# Reading a minibinder's interface with HutD

The surface that this binder covers on HutD, a protein from Alphaproteobacteria, is made mostly of β-strands with a few loop residues. It offers exposed backbone, nonpolar patches and side chains of both charges. The 63-residue minibinder meets it with its second strand and its first helix.

Target sequence: MTSALYLPAAERVSRPWKNGGGLTADLAIEPAGAGLDDFDWRISIARVEAAGPFSAFPGVERVMAILSGEGLSLTVGAAPPVALTPASEPHRFPADRPTDCALLGGPVTDLNVMVRRGRAEAALTRIALEPGVAETFESGPAVLLWVEGEGALEVADLSLRPAPLDAVRCDGPARWRLRADGPVLAWLAAVS

Starting binder sequence: MSQPLQTVSVTMRRRYKGRLLEVQVIARLPADASDARVERVRRRAQQHAARLLRRKVRAVDAS

Folding the sequences together gives this model.
Amino acid sequence: MTSALYLPAAERVSRPWKNGGGLTADLAIEPAGAGLDDFDWRISIARVEAAGPFSAFPGVERVMAILSGEGLSLTVGAAPPVALTPASEPHRFPADRPTDCALLGGPVTDLNVMVRRGRAEAALTRIALEPGVAETFESGPAVLLWVEGEGALEVADLSLRPAPLDAVRCDGPARWRLRADGPVLAWLAAVS
Amino acid sequence: MSQPLQTVSVTMRRRYKGRLLEVQVIARLPADASDARVERVRRRAQQHAARLLRRKVRAVDAS
């Protein structure tokens, strides 16, 4: 029987980057108490406030979705730059290559799932509901991030009216029910 | 007064590496929704189901 863990945005701790170009807050990291050098997988929200390099993570694959802002241009290793906006599909890239970021406008908030190769696999799925729509679906282990919108979220024994950027974590199979009173945007971050 | 609802149900299946993978997305919306709105909700549910199915495929590959 899977239980759900409520991760309220109001209790979230953001930490500045060493280079001063942004802030990051962790939603989930495994194993518990792992640092940046030894996690198996990590789910985080970052605010990018200036152009500059991202930290490198040996052996890590990263999947990024833009939550808000005008977007960013991401250059990974020798690959051509990729423009990412809130409308873009999630972007998967090797996080152990040099990575530079330019902002397409003001600051950007993004959602990240990082997995160390061979230990886990990551996915991000956008859930966008028009007013008056409800969706029910099942997943394996995942974190659901409620980005914005008036509505309700039910999973396991939790029944919530989430605030912006509230999250819920399930470590096993889960049945999710989302109801949109106004327009709702959520993301499902899955680790397997 | 509660509003009558209709249901759009999308099920996708794929046989992959000897396993039958299945996902389902169930959307509910007002019974009097326009055909265009129902179709838009169906398309979004299909896209959501497709992404859930791809995730299941990746999970099989990672196991």
């Amino acid at each position: 029987m899977t239980s759900a863990l409520y991760l309220p945005a109001a209790e979230r701790v953001s930490r500045p980057w060493k280079n001063g170009g942004g802030l990051t807050a962790d939603l989930a990291i495994e194993p518990a108490g792992a640092g940046l050098d030894d996690f198996d997988w990590r789910i985080s929200i970052a605010r990018v406030e200036a152009a500059g390099p991202f930290s490198a993570f040996p052996g890590v694959e990263r999947v990024m979705a833009i939550l808000s802002g005008e977007g960013l241009s991401l250059t990974v290793g020798a690959a051509p730059p990729v423009a990412l906006t809130p409308a873009s599909e999630p972007h998967r890239f090797p996080a152990d290559r040099p990575t530079d970021c330019a902002l397409l406008g003001g600051p950007v908030t993004d959602l990240n799932v990082m997995v160390r190769r061979g230990r886990a696999e990551a996915a991000l799925t956008r859930i966008a509901l028009e007013p008056g729509v409800a969706e029910t679906f099942e997943s394996g282990p995942a974190v659901l991030l409620w980005v914005e919108g008036e509505g309700a979220l039910e999973v396991a024994d939790l029944s919530l009216r989430p605030a912006p950027l509230d999250a819920v974590r399930c470590d096993g199979p889960a049945r999710w029910r989302l109801r949109a009173d106004g327009p709702v945007l959520a993301w499902l971050a899955a680790v397997s | 007064m509660s509003q009558p609802l209709q249901t759009v149900s999308v099920t996708m299946r794929r046989r992959y590496k000897g396993r039958l993978l299945e996902v389902q997305v169930i959307a509910r919306l007002p019974a009097d929704a326009s055909d265009a709105r129902v179709e838009r909700v169906r398309r979004r549910a299909q896209q959501h189901a497709a992404r859930l199915l791809r995730r299941k495929v990746r999970a099989v590959d990672a196991s």

Every structure and ranking here comes from computed predictions of the interface, and no affinity has been measured. Each trial mutates the best design so far and is compared with it.

## The paired strand and the middle of the helix

Q: What does reversing a charge on the binder's strand, with R28E, do to the ranking?

A: The variant ranks far better and becomes the best design so far. Binder residue 28 makes a backbone hydrogen bond with target Ala134 whether it is arginine or glutamate, but glutamate adds a salt bridge to target Arg177. The likely benefit is that a positive side chain near a target arginine gives way to a complementary one.

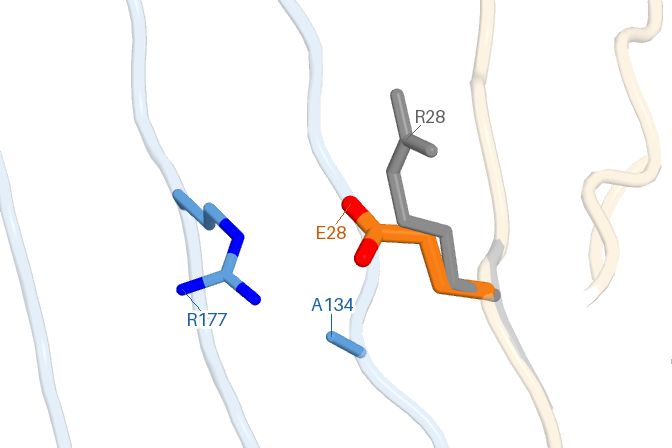
R28E beside target Ala134 and Arg177, with the old side chain in gray, the new one in orange and target residues in blue. The close-ups each come from a single predicted structure, whose polar contacts are dashed; the text goes by what most predictions agree on, which may be fewer bonds.

Q: With Glu28 carried forward, how does A45K in the binder's helix fare?

A: It is far inferior by the score, so alanine stays. Binder Ala45 only grazes target Glu135. Lysine might seem a natural partner for that acid, yet the variant cannot be placed reliably on the target. A long side chain may lack room here, though there are no trustworthy contacts to confirm it.

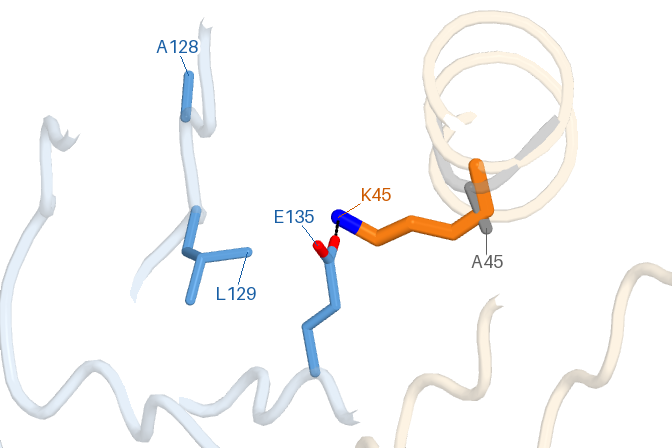
A45K with target Ala128, Leu129 and Glu135.

Q: What happens when L52V exchanges one nonpolar helix residue for another?

A: The design ranks far worse, and leucine is retained. Binder Leu52 rests against target Phe137, whereas the shorter valine finds no lasting contact. The salt bridge from binder Arg58 to target Glu121 also disappears. Leucine probably supplies the reach needed to cover the aromatic ring, and β-branched valine is generally less comfortable in a helix.

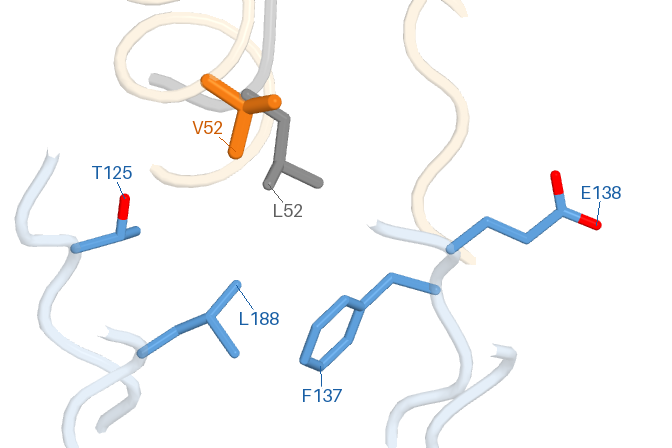
L52V with target Thr125, Phe137, Glu138 and Leu188.

## Along the helix and back to the strand

Q: Near the end of the helix, what is the effect of R58K?

A: The ranking is essentially unchanged, and the mutation is not kept. Binder Arg58 lies against target Glu121 and forms a salt bridge with it, but also sits near the positive target Arg92. Lysine holds no steady contact with either. Giving up an attraction and a repulsion together may roughly cancel.

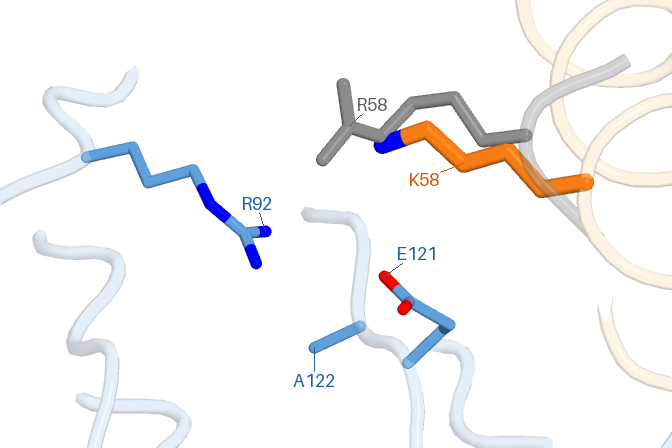
R58K with target Arg92, Glu121 and Ala122.

Q: How does Q24K/V41L, with one mutation in the strand and one in the helix, compare?

A: This pair is far inferior by the score and is dropped. Beforehand, binder Gln24 skims target Thr136, Phe137 and Glu138, while binder Val41 sits against target Val133. Afterward the prediction gives no dependable arrangement of the complex. The new charge or the larger nonpolar group could be responsible, and the trial cannot separate them.

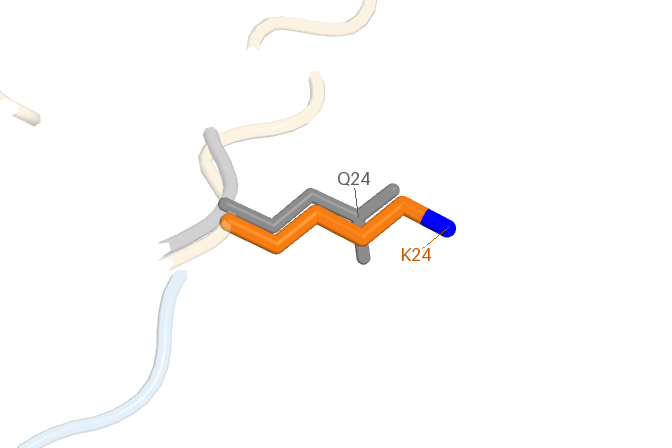
Q24K, with no target residue near enough to be drawn.

Q: What follows from putting serine into both strand and helix with L29S/V41S?

A: The result ranks far worse, so neither serine is adopted. Binder residue 29 brushes target Gly132 and Val133 both before and after. At binder position 41, packing against target Val133 dwindles to a light touch, while binder Pro30 gains contact with target Gly132. Losing nonpolar surface around that target valine is a plausible cause, although either mutation might also unsettle the binder's own fold.

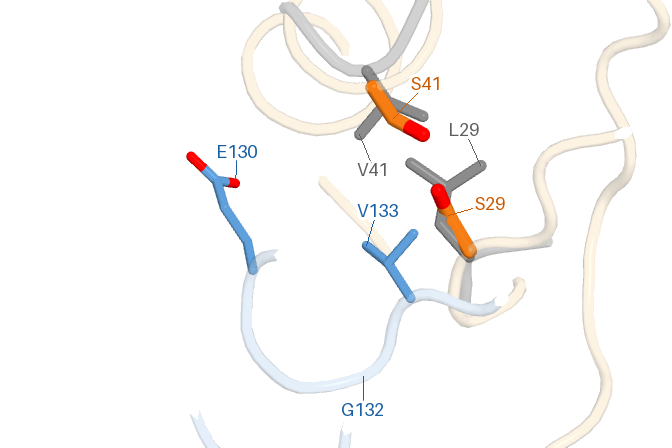
L29S/V41S with target Glu130, Gly132 and Val133.

Q: Where does an aromatic ring near the helix's end, R58Y, leave the design?

A: It comes out about level, and arginine remains. Tyrosine gives up the binder's contacts with target Glu121 and Arg92 without settling against anything else. Binder Val41 also loses its packing against target Val133. Since this costs nothing evident here, that contact alone may not explain the previous trial.

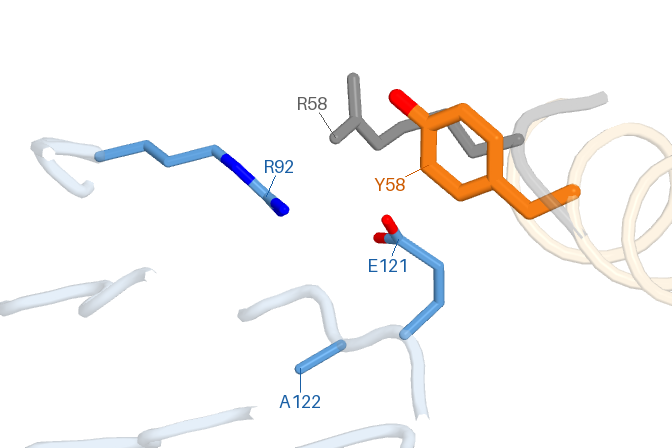
R58Y with target Arg92, Glu121 and Ala122.

Q: On the strand, what comes of V25H?

A: By the score it is far inferior, and valine keeps its place. Binder Val25 lies against target Glu135. Histidine keeps that contact, hydrogen-bonds to the same residue and reaches target Phe137. Elsewhere, binder Val41 leaves target Val133, and binder Arg58 moves away from target Arg92. The local gains do not explain the outcome; perhaps the larger polar ring disturbs how strand and helix sit together on the target.

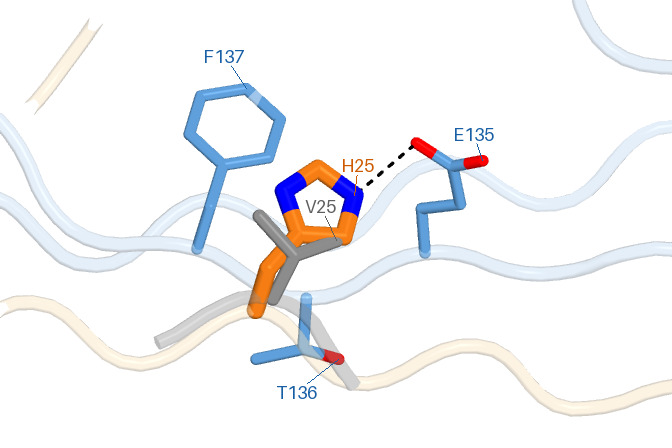
V25H with target Glu135, Thr136 and Phe137.

Q: And how does histidine fare in the helix, as R55H?

A: It ranks better, making this the best design so far. Binder Arg55 contacts target Ala123 and Ala190. Histidine keeps both and also nestles against target Glu121, Ala122 and Val191. A compact, mostly neutral ring probably suits this alanine-rich patch better than a long, charged chain does.

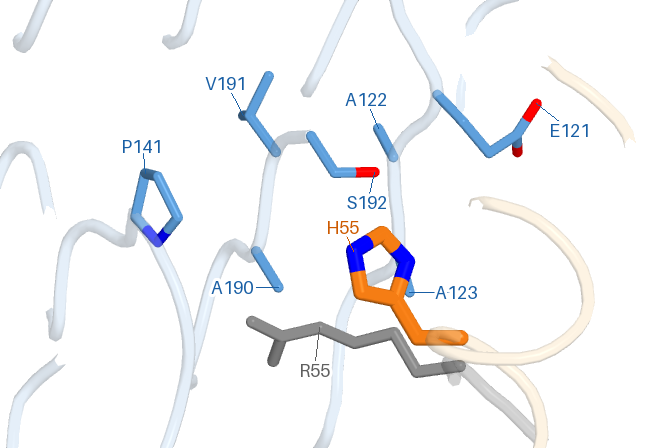
R55H with target residues including Glu121, Ala122, Ala123, Ala190 and Val191.

## The target's loop and its flanking strands

Q: With His55 now in the binder, what does I26S/R37Q change?

A: The ranking hardly moves, and the pair is left behind. Binder strand residue 26 keeps its backbone hydrogen bond to target Thr136, a bond that needs no particular side chain. In the helix, binder Arg37 has a salt bridge to target Glu130 and a hydrogen bond to the backbone of target Pro131. Glutamine replaces these with a hydrogen bond to Glu130, and binder Ala62 gains contact with target Glu121. A neutral polar partner may be enough for this loop, unless the changes offset each other.

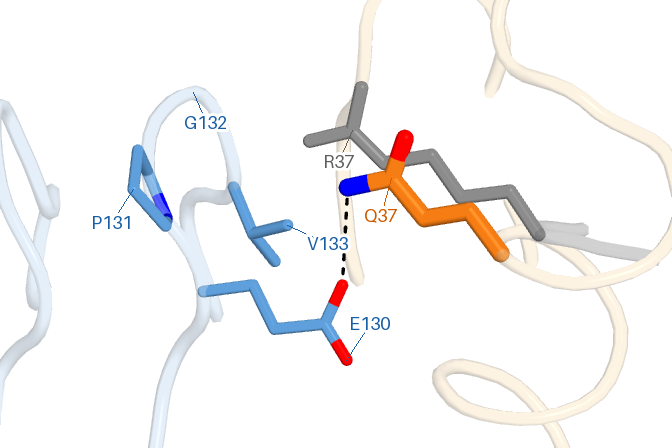
R37Q with target Glu130, Pro131, Gly132 and Val133.

Q: What happens when R51S/H55A shortens two helix side chains?

A: The variant is superior by the score, and both mutations are carried forward. Binder Arg51 forms a salt bridge with target Glu89 and leans on target Thr125. Serine loses the bridge but stays against Thr125 and hydrogen-bonds to it. Binder Ala55 retains only a faint touch on target Ala123 and Ala190.

Other contacts shift too. Binder Arg44 and His48 gain hydrogen bonds to the backbone of target Ala128, and His48 now rests against that alanine while leaving target Phe137. Smaller side chains may let the helix settle differently, though neither mutation can be credited alone. The broad contact of binder His55 is evidently dispensable in this setting, so its earlier advantage may have come partly from removing arginine.

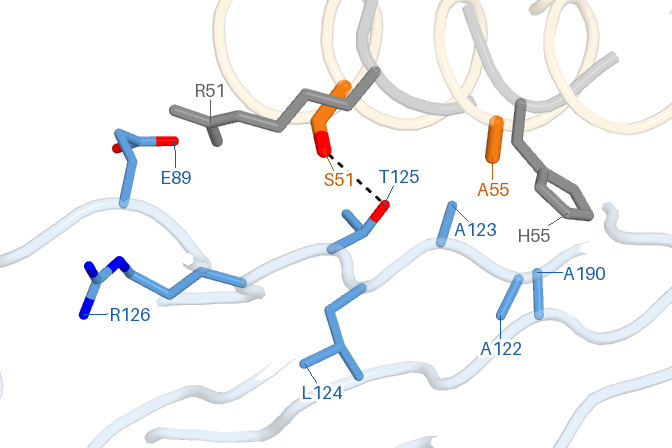
R51S/H55A with target residues including Glu89, Ala123, Thr125 and Ala190.

Q: How does the design respond to E28L/R40N, which neutralizes a strand residue and a helix residue?

A: It ranks far worse, and both charges are retained. In the best design so far, binder Glu28 pairs with target Arg177, and binder Arg40 with target Glu130. Neither replacement can form a salt bridge, and the variant's placement on the target is too uncertain to read. Lost charge pairing is a reasonable explanation, with each mutation's share unknown.

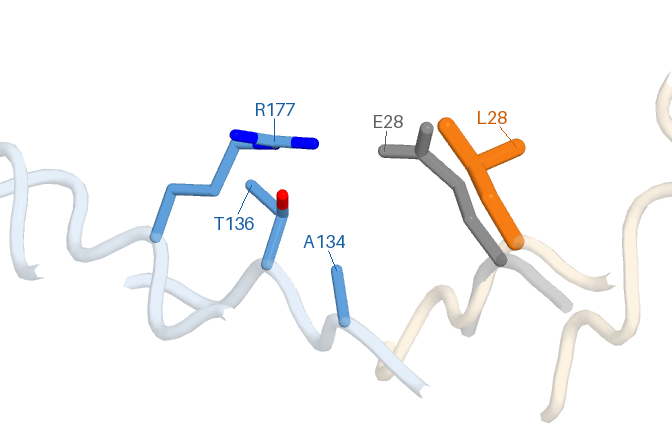
E28L laid onto the earlier design's pose, with target Ala134, Thr136 and Arg177.

Q: What do two strand mutations, V25T/P30L, do together?

A: They roughly tie with the best design so far, which stays as it is. Threonine at binder position 25 lies against target Glu135 just as valine does. Binder Pro30 scarcely meets target Gly132, and leucine there has no persistent partner. Threonine is close to valine in size and branching, so its contrast with histidine suggests that shape matters more than polarity at position 25.

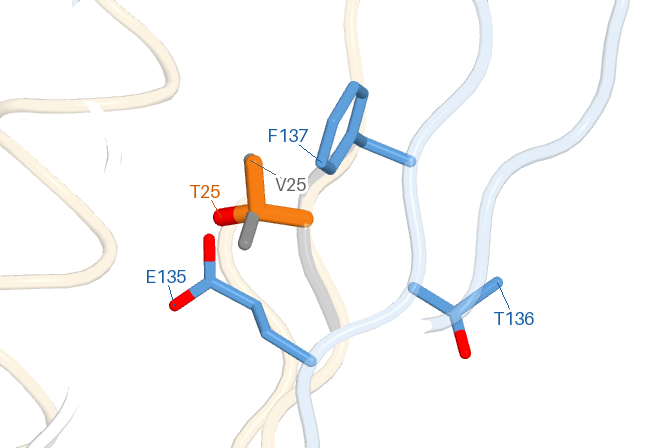
V25T with target Glu135, Thr136 and Phe137.

## The helix face and the strand's edge

Q: Toward the binder's C-terminus, what does A59L bring?

A: There is no appreciable change in rank, and alanine stays. Binder Ala59 just reaches target Ser192, while leucine spreads across target Glu121, Ala122, Ala190, Val191 and Ser192. Binder Ala62 meanwhile loses its contact with that serine. The trade may offset some of the gain, but the contacts do not fully explain the tie.

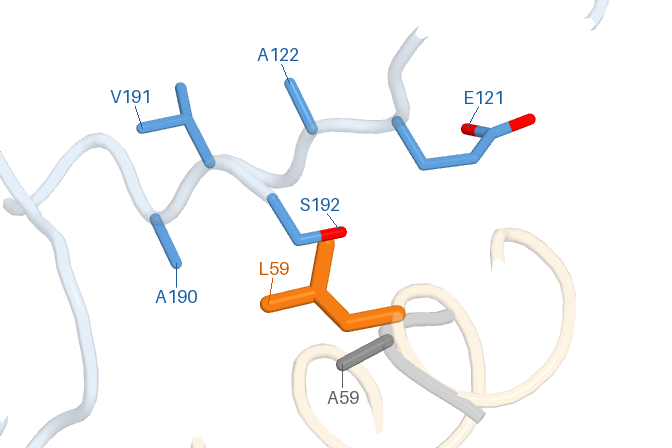
A59L with target Glu121, Ala122, Ala190, Val191 and Ser192.

Q: Earlier in the helix, how does R44F compare?

A: Phenylalanine is far inferior by the score and is not adopted. Binder Arg44 lies against target Ala128 and donates a hydrogen bond to its backbone. No reliable complex emerges for the variant. A phenyl ring cannot supply that bond, and its rigid bulk may also fit poorly where a flexible arginine lies.

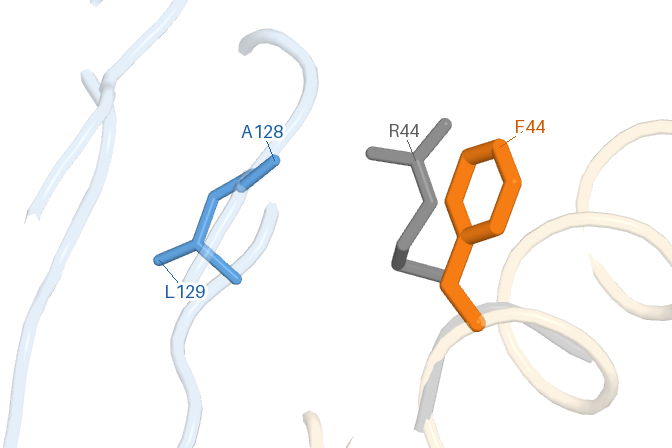
R44F laid onto the earlier design's pose, with target Ala128 and Leu129.

Q: What is the outcome of R58H?

A: It ranks about the same, so arginine is kept. Binder Arg58 bridges to target Glu121 while pressing against the like-charged target Arg92. Histidine makes only glancing contact with these and with target Ala122, Ala123 and Ser192. Together with the lysine and tyrosine variants, this suggests that the position contributes little on balance.

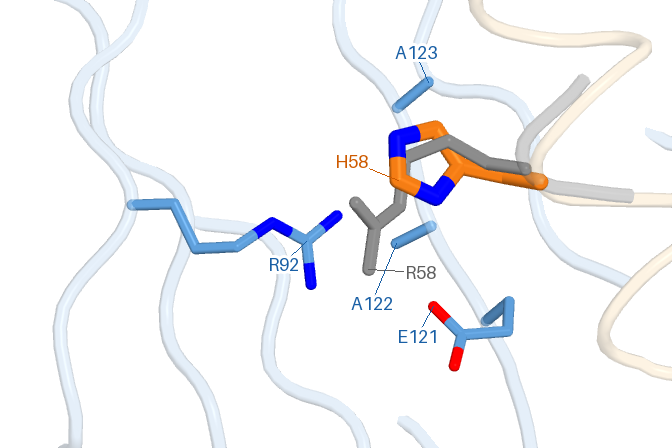
R58H with target Arg92, Glu121, Ala122 and Ala123.

Q: Back on the strand, how does E28M rank?

A: It ranks worse, and glutamate remains. Methionine preserves the backbone hydrogen bond to target Ala134 but loses the salt bridge to target Arg177. Binder Arg44 also loses its hydrogen bond to target Ala128, and binder His48 its packing against target Ala128 and Glu135. Since glutamate outranks both arginine and methionine in single mutations, its negative charge is the likely advantage.

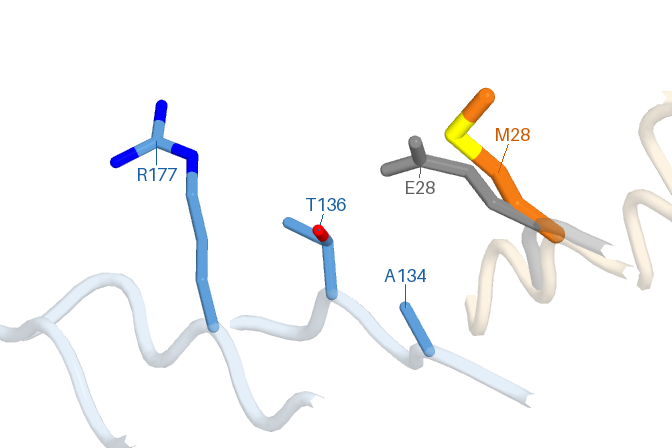
E28M with target Ala134, Thr136 and Arg177.

## The whole interface

The best design overall is the one reached with R51S/H55A. It differs from the start by R28E/R51S/R55A, ranks far better than the start, and has a confidently predicted interface.

Final binder sequence: MSQPLQTVSVTMRRRYKGRLLEVQVIAELPADASDARVERVRRRAQQHAASLLRAKVRAVDAS

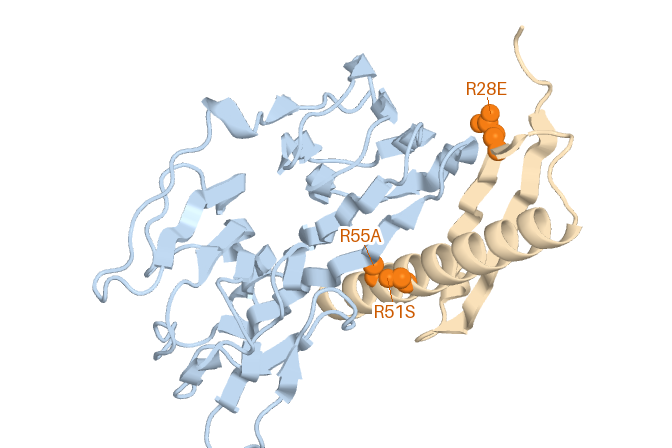
The final complex, with the target in pale blue, the binder in pale orange and the side chains that differ from the start as orange spheres.

The predictions favor a binder strand whose residues 26 and 28 pair through their backbones with target Thr136 and Ala134. The clearest side-chain preference is for glutamate at binder position 28, facing target Arg177. Binder position 25 suits a small branched residue such as valine or threonine.

Along the binder's helix, they favor arginine at 44 for the backbone of target Ala128, alanine at 45, and leucine at 52 to reach target Phe137. Serine at 51 and alanine at 55 are favored as a pair. Binder His48 is central to the modelled interface but is never varied, and the case for binder Arg40 and Val41 rests only on double mutations. Binder positions 58 and 59 tolerate the replacements tried, as do 26, 30 and 37 within their pairs.

For predicted binding, the things to avoid are a positive or nonpolar residue opposite target Arg177, a large polar side chain at binder position 25 or 45, phenylalanine at 44, and a shortened side chain at 52.